# Mutating a minibinder against a resolvase-like protein

The target is a resolvase-like protein from Streptomycetaceae, possibly a single domain of it.

Target sequence: MEYTLNHSSADRTAMYLRCYPYDTSQMATHQKKLLRQARRLGLAEPVLYLDNGVRSFGPRPALEQFLQRSADGVYKVLLVTGLFVFSIHDNEARALAEGIRSFGCEIVELPSPTRFPATGVNGADLH

Its binding site spans two helical stretches and nearby loops, which face an 84-residue minibinder.

Starting binder sequence: MAKKLAKEIKEVLNEEQIKKVIEKLKEKLEEIFKRENSLGEILLFVIDLIEKKMPPKEGVERLIKFIVQAIDIEEIKEVVKEYQ

This is the structural model for those sequences.
Amino acid sequence: MEYTLNHSSADRTAMYLRCYPYDTSQMATHQKKLLRQARRLGLAEPVLYLDNGVRSFGPRPALEQFLQRSADGVYKVLLVTGLFVFSIHDNEARALAEGIRSFGCEIVELPSPTRFPATGVNGADLH
Amino acid sequence: MAKKLAKEIKEVLNEEQIKKVIEKLKEKLEEIFKRENSLGEILLFVIDLIEKKMPPKEGVERLIKFIVQAIDIEEIKEVVKEYQ
Repeated sequence: MEYTLNHSSADRTAMYLRCYPYDTSQMATHQKKLLRQARRLGLAEPVLYLDNGVRSFGPRPALEQFLQRSADGVYKVLLVTGLFVFSIHDNEARALAEGIRSFGCEIVELPSPTRFPATGVNGADLH
Repeated sequence: MAKKLAKEIKEVLNEEQIKKVIEKLKEKLEEIFKRENSLGEILLFVIDLIEKKMPPKEGVERLIKFIVQAIDIEEIKEVVKEYQ
């Protein structure tokens, strides 16, 4: 008696946002950016998963709801502003991203503006 | 490297042994998360989803691909040898 999604035209898109501390203005701004990115890429309108005022450690209720649906094959694409929404620790953010990809869900990040790496190294070599 | 380890596990261990390996790796993640206050609860949630949705041989293949980001691959190999 189980319903399984088996129709590719029903492929759905999600977006995940998180911030700490609580900030409605920042979340609205990021949501608008992700919606524009989805339109640019011709993706279905993303379903919002929001953890406003939630730290990147401990429980993340909206992320857990997304993961449960993603494990059931509901979503083919997840939009995020960047992997940092999952964790401030890069290895943990990558681990979760690979977990999401293992369910068949692609991850799309916003394009980075022209910024230097977190290490602060400019790539200009002097000779 | 994760692909090779997952293939090796599937070739060497039966499904009951693989289930024990997964349980031990979950214990190691719990220890890390208690010590470091990290992303651990969400990764454990992902592992629980894998266990519910697929058989152990398919589950371990998916698990290894991401768990090497959180657990040192040599520790994973030690666990595998323990149940071999």

The target offers nonpolar side chains, including L67, A95, L96 and F103, among charged ones such as R60, E64 and E92. The binder meets them with helix 3, the loop before it, and helix 4. All structures and binding outcomes here are computed predictions, not measurements. Each mutant is made from, and compared with, the working design, meaning the best design so far.

## E36K

Does E36K disrupt the binder's association with the target?

Prediction: Yes, association is disrupted, and the starting design stays. The binder's loop residue E36 lies near the target's E92, so lysine might seem a way to relieve repulsion. Yet the mutant cannot be placed reliably on the target, and the contacts do not explain why.

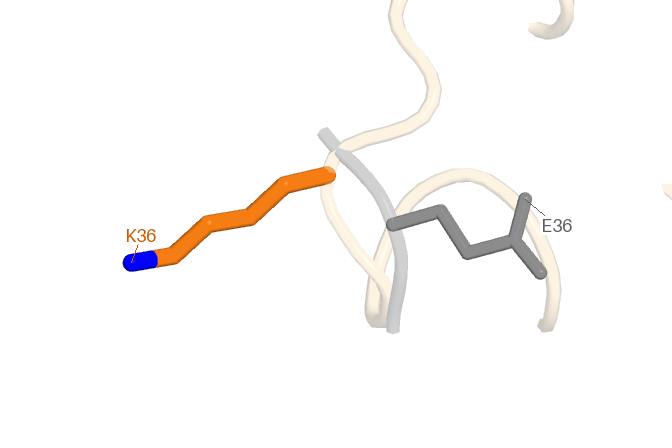
E36K laid onto the earlier pose, with the old side chain gray and the new one orange; target residues, blue in close-ups, are too distant to appear. These views use one predicted model apiece and draw its polar contacts as dashes; the text counts only contacts that most of the models share.

## A70F

Does A70F make the binder–target association less stable?

Prediction: No, association becomes more stable, and A70F is carried forward. Alanine at this helix 4 position makes no consistent contact, whereas phenylalanine reaches the target's A95. The ring probably covers nonpolar surface that a methyl group leaves exposed.

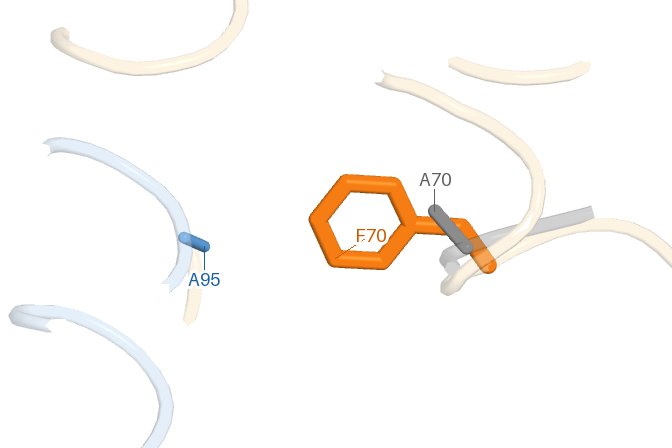
A70F beside target A95, with the old binder laid onto the new pose.

## E36K with A70F present

Can the E36K mutant out-bind the working design, which now carries F70?

Prediction: No, it ties, and E36 stays. Neither glutamate nor lysine keeps a steady hold on the target here, which may be why the charge matters little. The same mutation can fare differently in different backgrounds.

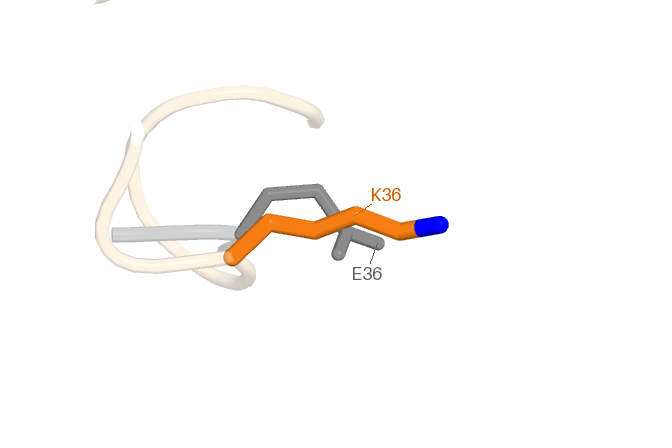
E36K with the old binder laid onto the new pose and no target residue near enough to show.

## L49Q

Does L49Q disrupt association with the target?

Prediction: No, association is strongly promoted, and L49Q joins the working design. Leucine on helix 3 rests against the target's L67, Q68, A71 and F103, while glutamine keeps only A71 and F103. Nearby, binder K53 gains a hydrogen bond to the backbone of target A71, and binder I50 reaches target S102. A polar side chain may let the helix settle more favorably, even though some nonpolar packing is lost.

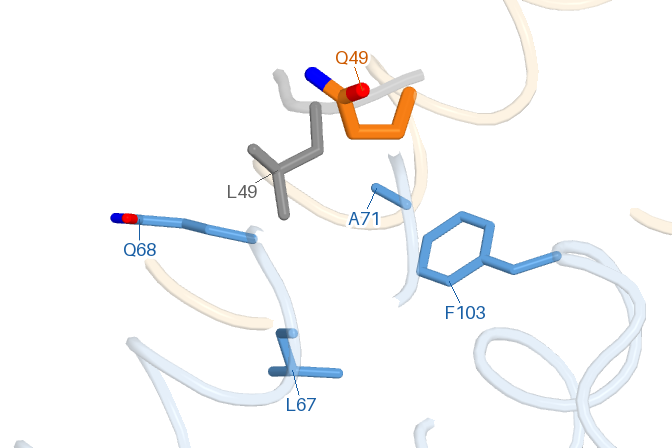
L49Q with target L67, Q68, A71 and F103.

## Q69T

Does Q69T make the association less stable?

Prediction: Yes, it becomes far less stable, so Q69 stays. This helix 4 glutamine lies against the target's N91, R94 and A95, hydrogen bonding to R94 and, through backbone, to N91. Threonine only grazes N91 and A95. Although also polar, it is probably too short to sustain that network.

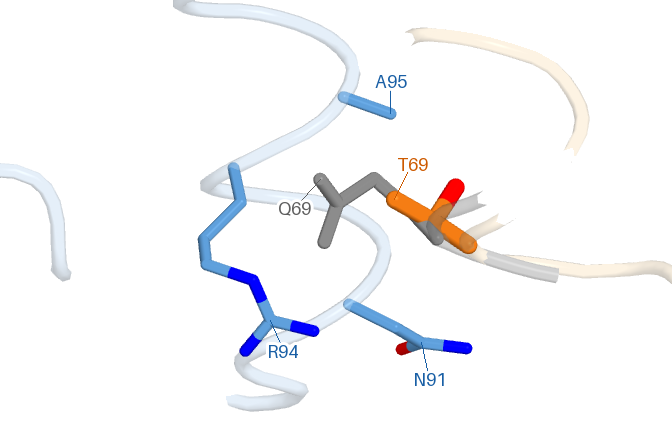
Q69T with target N91, R94 and A95.

## L43H

Can the L43H mutant out-bind the working design?

Prediction: No, it falls far short and is dropped. L43 on helix 3 sits against the target's E92 and L96, and with histidine no dependable bound arrangement emerges. A rigid, polar ring is probably a poor substitute for an aliphatic chain beside L96.

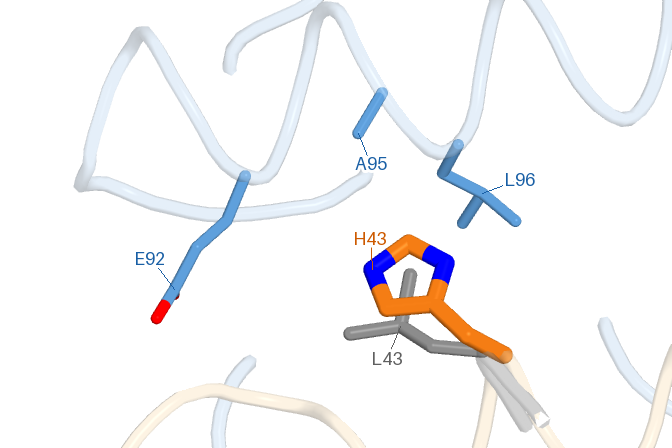
L43H with target E92, A95 and L96.

## N37G

Does N37G disrupt the binder's association with the target?

Prediction: Yes, association is disrupted, and N37 stays. This loop asparagine only brushes the target's E92, and glycine makes no lasting contact. So small a change in contact explains little, though glycine may make the loop more flexible and costlier to order.

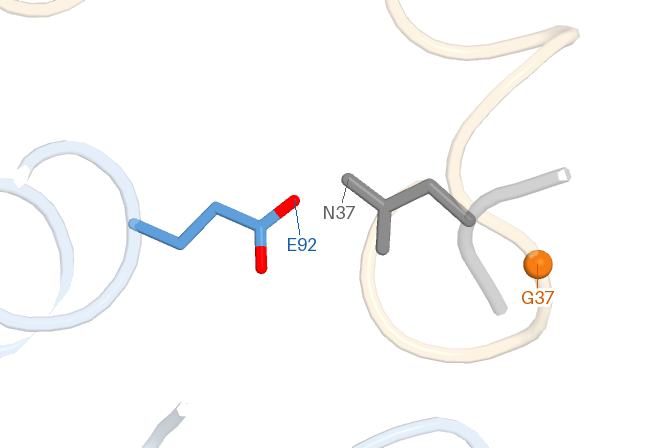
N37G near target E92.

## L39Y

Does L39Y make the complex less stable?

Prediction: Yes, it becomes much less stable, and L39 is retained. Leucine in the loop before helix 3 leans on the target's E92, whereas the tyrosine mutant has no well-defined position on the target. The larger ring and its hydroxyl may not fit the space that leucine occupies.

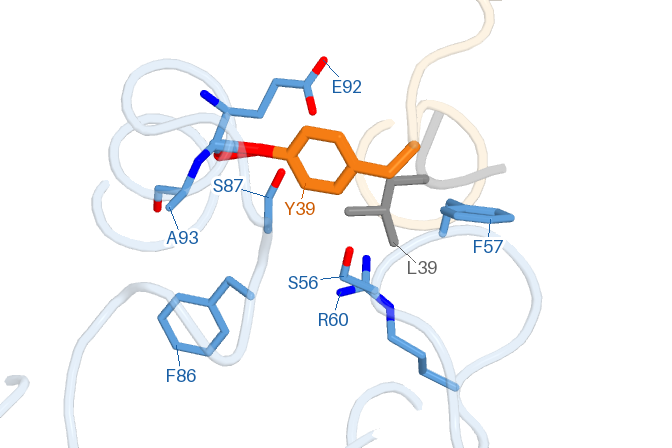
L39Y among target S56, F57, R60, F86, S87, E92 and A93.

## R62Q

Can the R62Q mutant out-bind the working design?

Prediction: No, it ties and is not adopted. Arginine and glutamine at this helix 4 position both touch the target's S102. The positive charge therefore seems to offer little net benefit.

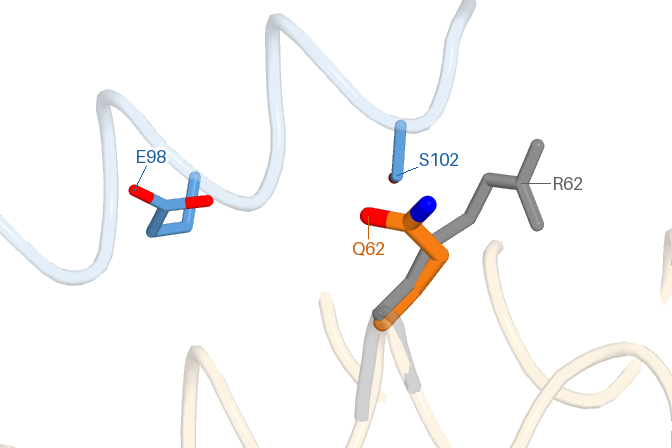
R62Q with target E98 and S102.

## R62S

Does R62S disrupt association with the target?

Prediction: No, association is promoted, and R62S is carried forward. Arginine rests on the target's S102 while serine hardly reaches it, so no new contact accounts for the gain. Since glutamine also removes the charge and only ties, serine's small size is the likelier cause, perhaps by easing crowding.

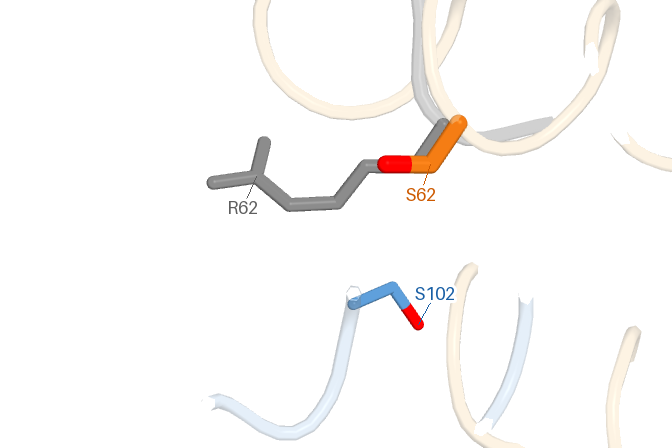
R62S beside target S102.

## F66H

Does F66H make the association less stable?

Prediction: Yes, it becomes far less stable, so F66 stays. Phenylalanine on helix 4 covers the target's A95. Histidine keeps that contact and adds a hydrogen bond to the A95 backbone, so the contacts alone do not explain the loss. The bond may fail to repay the cost of stripping water from a polar ring.

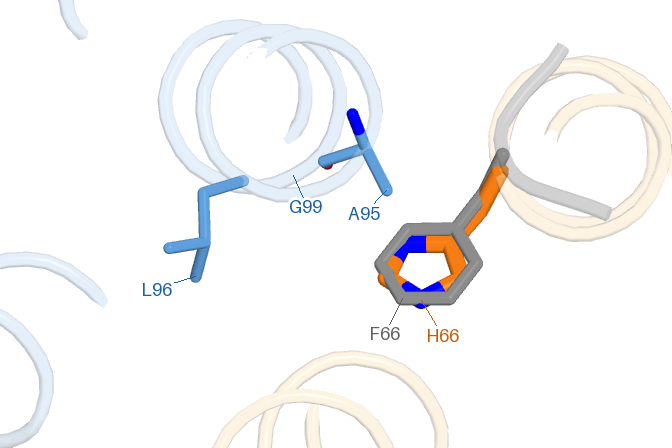
F66H with target A95, L96 and G99.

## F70V

Can the F70V mutant out-bind the working design?

Prediction: No, it falls short, and F70 remains. In the working design this helix 4 ring spans the target's N91, E92 and A95, but valine merely skims N91 and A95. Binder Q69 also loses its packing and hydrogen bond with target N91. Together with the alanine result, this suggests that the position needs reach as well as nonpolar character.

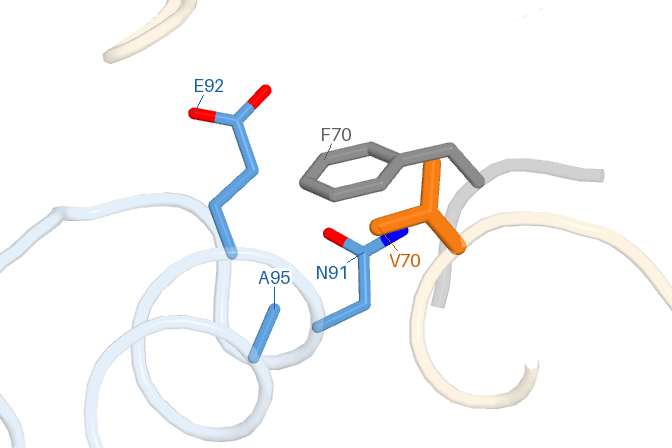
F70V with target N91, E92 and A95.

## I42N

Does I42N disrupt the binder's association with the target?

Prediction: Yes, association is disrupted, and I42 stays. Isoleucine on helix 3 lies against the target's R60 and E64, while asparagine touches target L67 instead. Charged side chains have nonpolar stems, which isoleucine probably covers better than a small amide can.

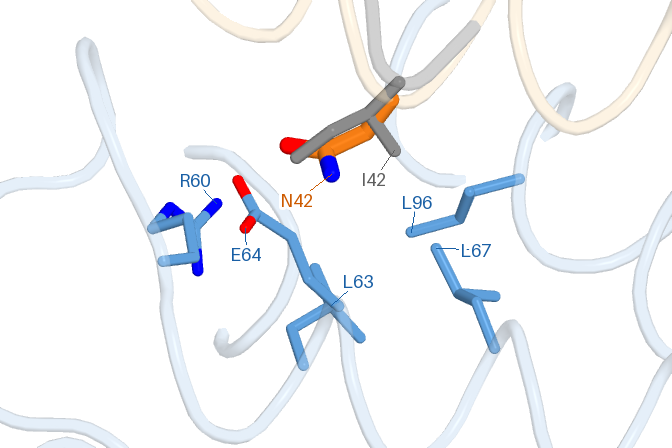
I42N with target R60, L63, E64, L67 and L96.

## L43W

Does L43W make the complex less stable?

Prediction: Yes, stability drops sharply, and L43 is kept. Leucine on helix 3 meets the target's L96, but the tryptophan mutant finds no convincing way to sit on the target. Tryptophan is largely nonpolar, so polarity alone is unlikely to explain both this result and that of histidine. Leucine's size and shape appear to matter.

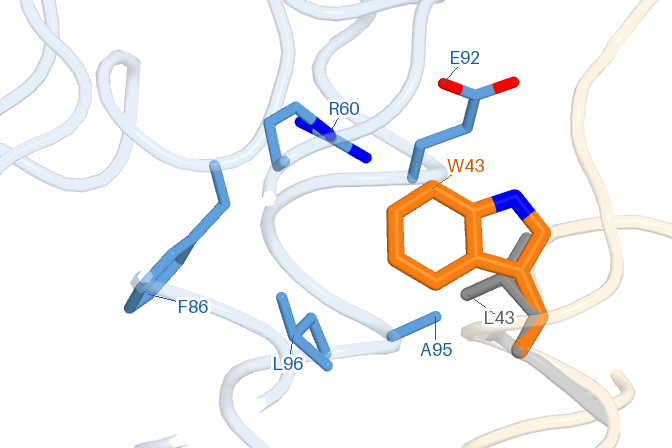
L43W with target R60, F86, E92, A95 and L96.

## I42K

Can the I42K mutant out-bind the working design?

Prediction: No, it falls short and is set aside. Lysine preserves isoleucine's packing against the target's R60 and E64, adding a salt bridge to E64 and a hydrogen bond to the backbone of target G58. However, binder V46, a turn further along helix 3, loses target L67. As with asparagine, a polar group seems to serve less well here than a branched nonpolar one.

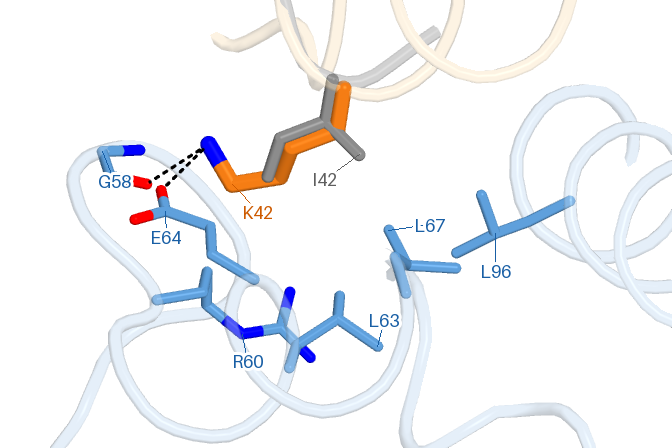
I42K with target G58, R60, L63, E64, L67 and L96.

## I50F

Does I50F disrupt association with the target?

Prediction: Yes, association is severely disrupted, so I50 stays. Isoleucine on helix 3 touches the target's S102, and phenylalanine reaches target G99 as well. The added contact does not explain the loss, but a bulky ring against these small residues may hold the helices apart.

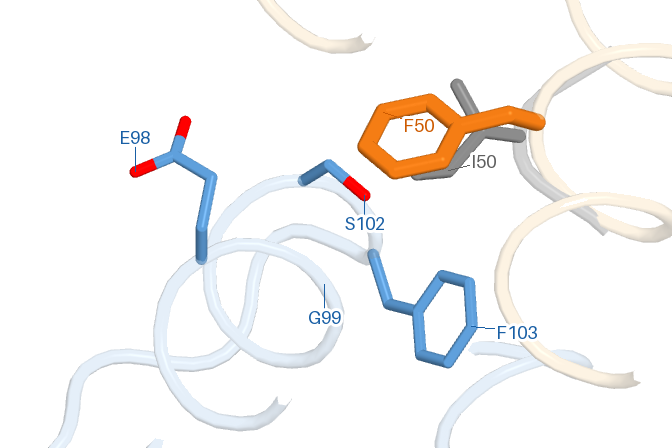
I50F with target E98, G99, S102 and F103.

## F66K

Does F66K make the binder–target association less stable?

Prediction: Yes, it becomes far less stable, and F66 is retained. The mutation removes the helix 4 ring that rests on the target's A95, and the binder's placement becomes uncertain. Lysine might seem a partner for nearby target E98, but this result and that of histidine both suggest a need for nonpolar surface.

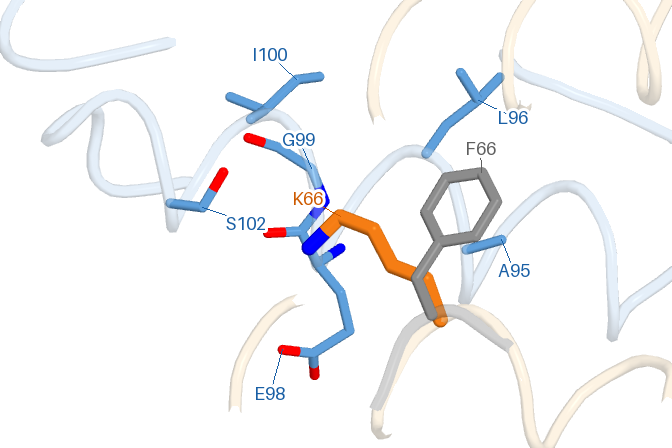
F66K laid onto the earlier pose, with target A95, L96, E98, G99, I100 and S102.

## A70F/L49Q/R62S

The best design overall carries A70F/L49Q/R62S. It is predicted to bind far better than the starting design, and its interface is modelled with confidence.

Final binder sequence: MAKKLAKEIKEVLNEEQIKKVIEKLKEKLEEIFKRENSLGEILLFVIDQIEKKMPPKEGVESLIKFIVQFIDIEEIKEVVKEYQ

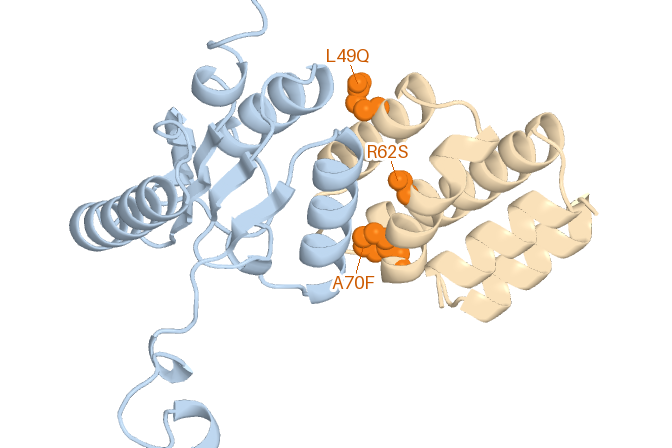
The final complex, with the target pale blue, the binder pale orange and the side chains of A70F/L49Q/R62S as orange spheres.

## What this target wants from a binder

On binder helix 3 and the preceding loop, the predictions favor medium-sized aliphatic side chains: L39 in the loop, I42 against target R60 and E64, L43 against target L96, and I50 against target S102. Binder F45 and V46 cover target L67, though neither is varied here. At binder position 49, glutamine is strongly favored over leucine beside target A71 and F103.

On helix 4, the predictions favor nonpolar rings at binder positions 66 and 70, both against target A95, and the long polar side chain of Q69 beside target N91 and R94. At binder position 62, small serine does better than arginine or glutamine.

The binder changes they disfavor are aromatic rings at 39, 43 and 50, polar or charged groups at 42 and 66, shorter side chains at 69 and 70, and glycine at 37. Reversing the charge at 36 brings no predicted benefit. At 42 and 66, they favor keeping a well-fitted nonpolar side chain even when its replacement offers a new hydrogen bond or salt bridge.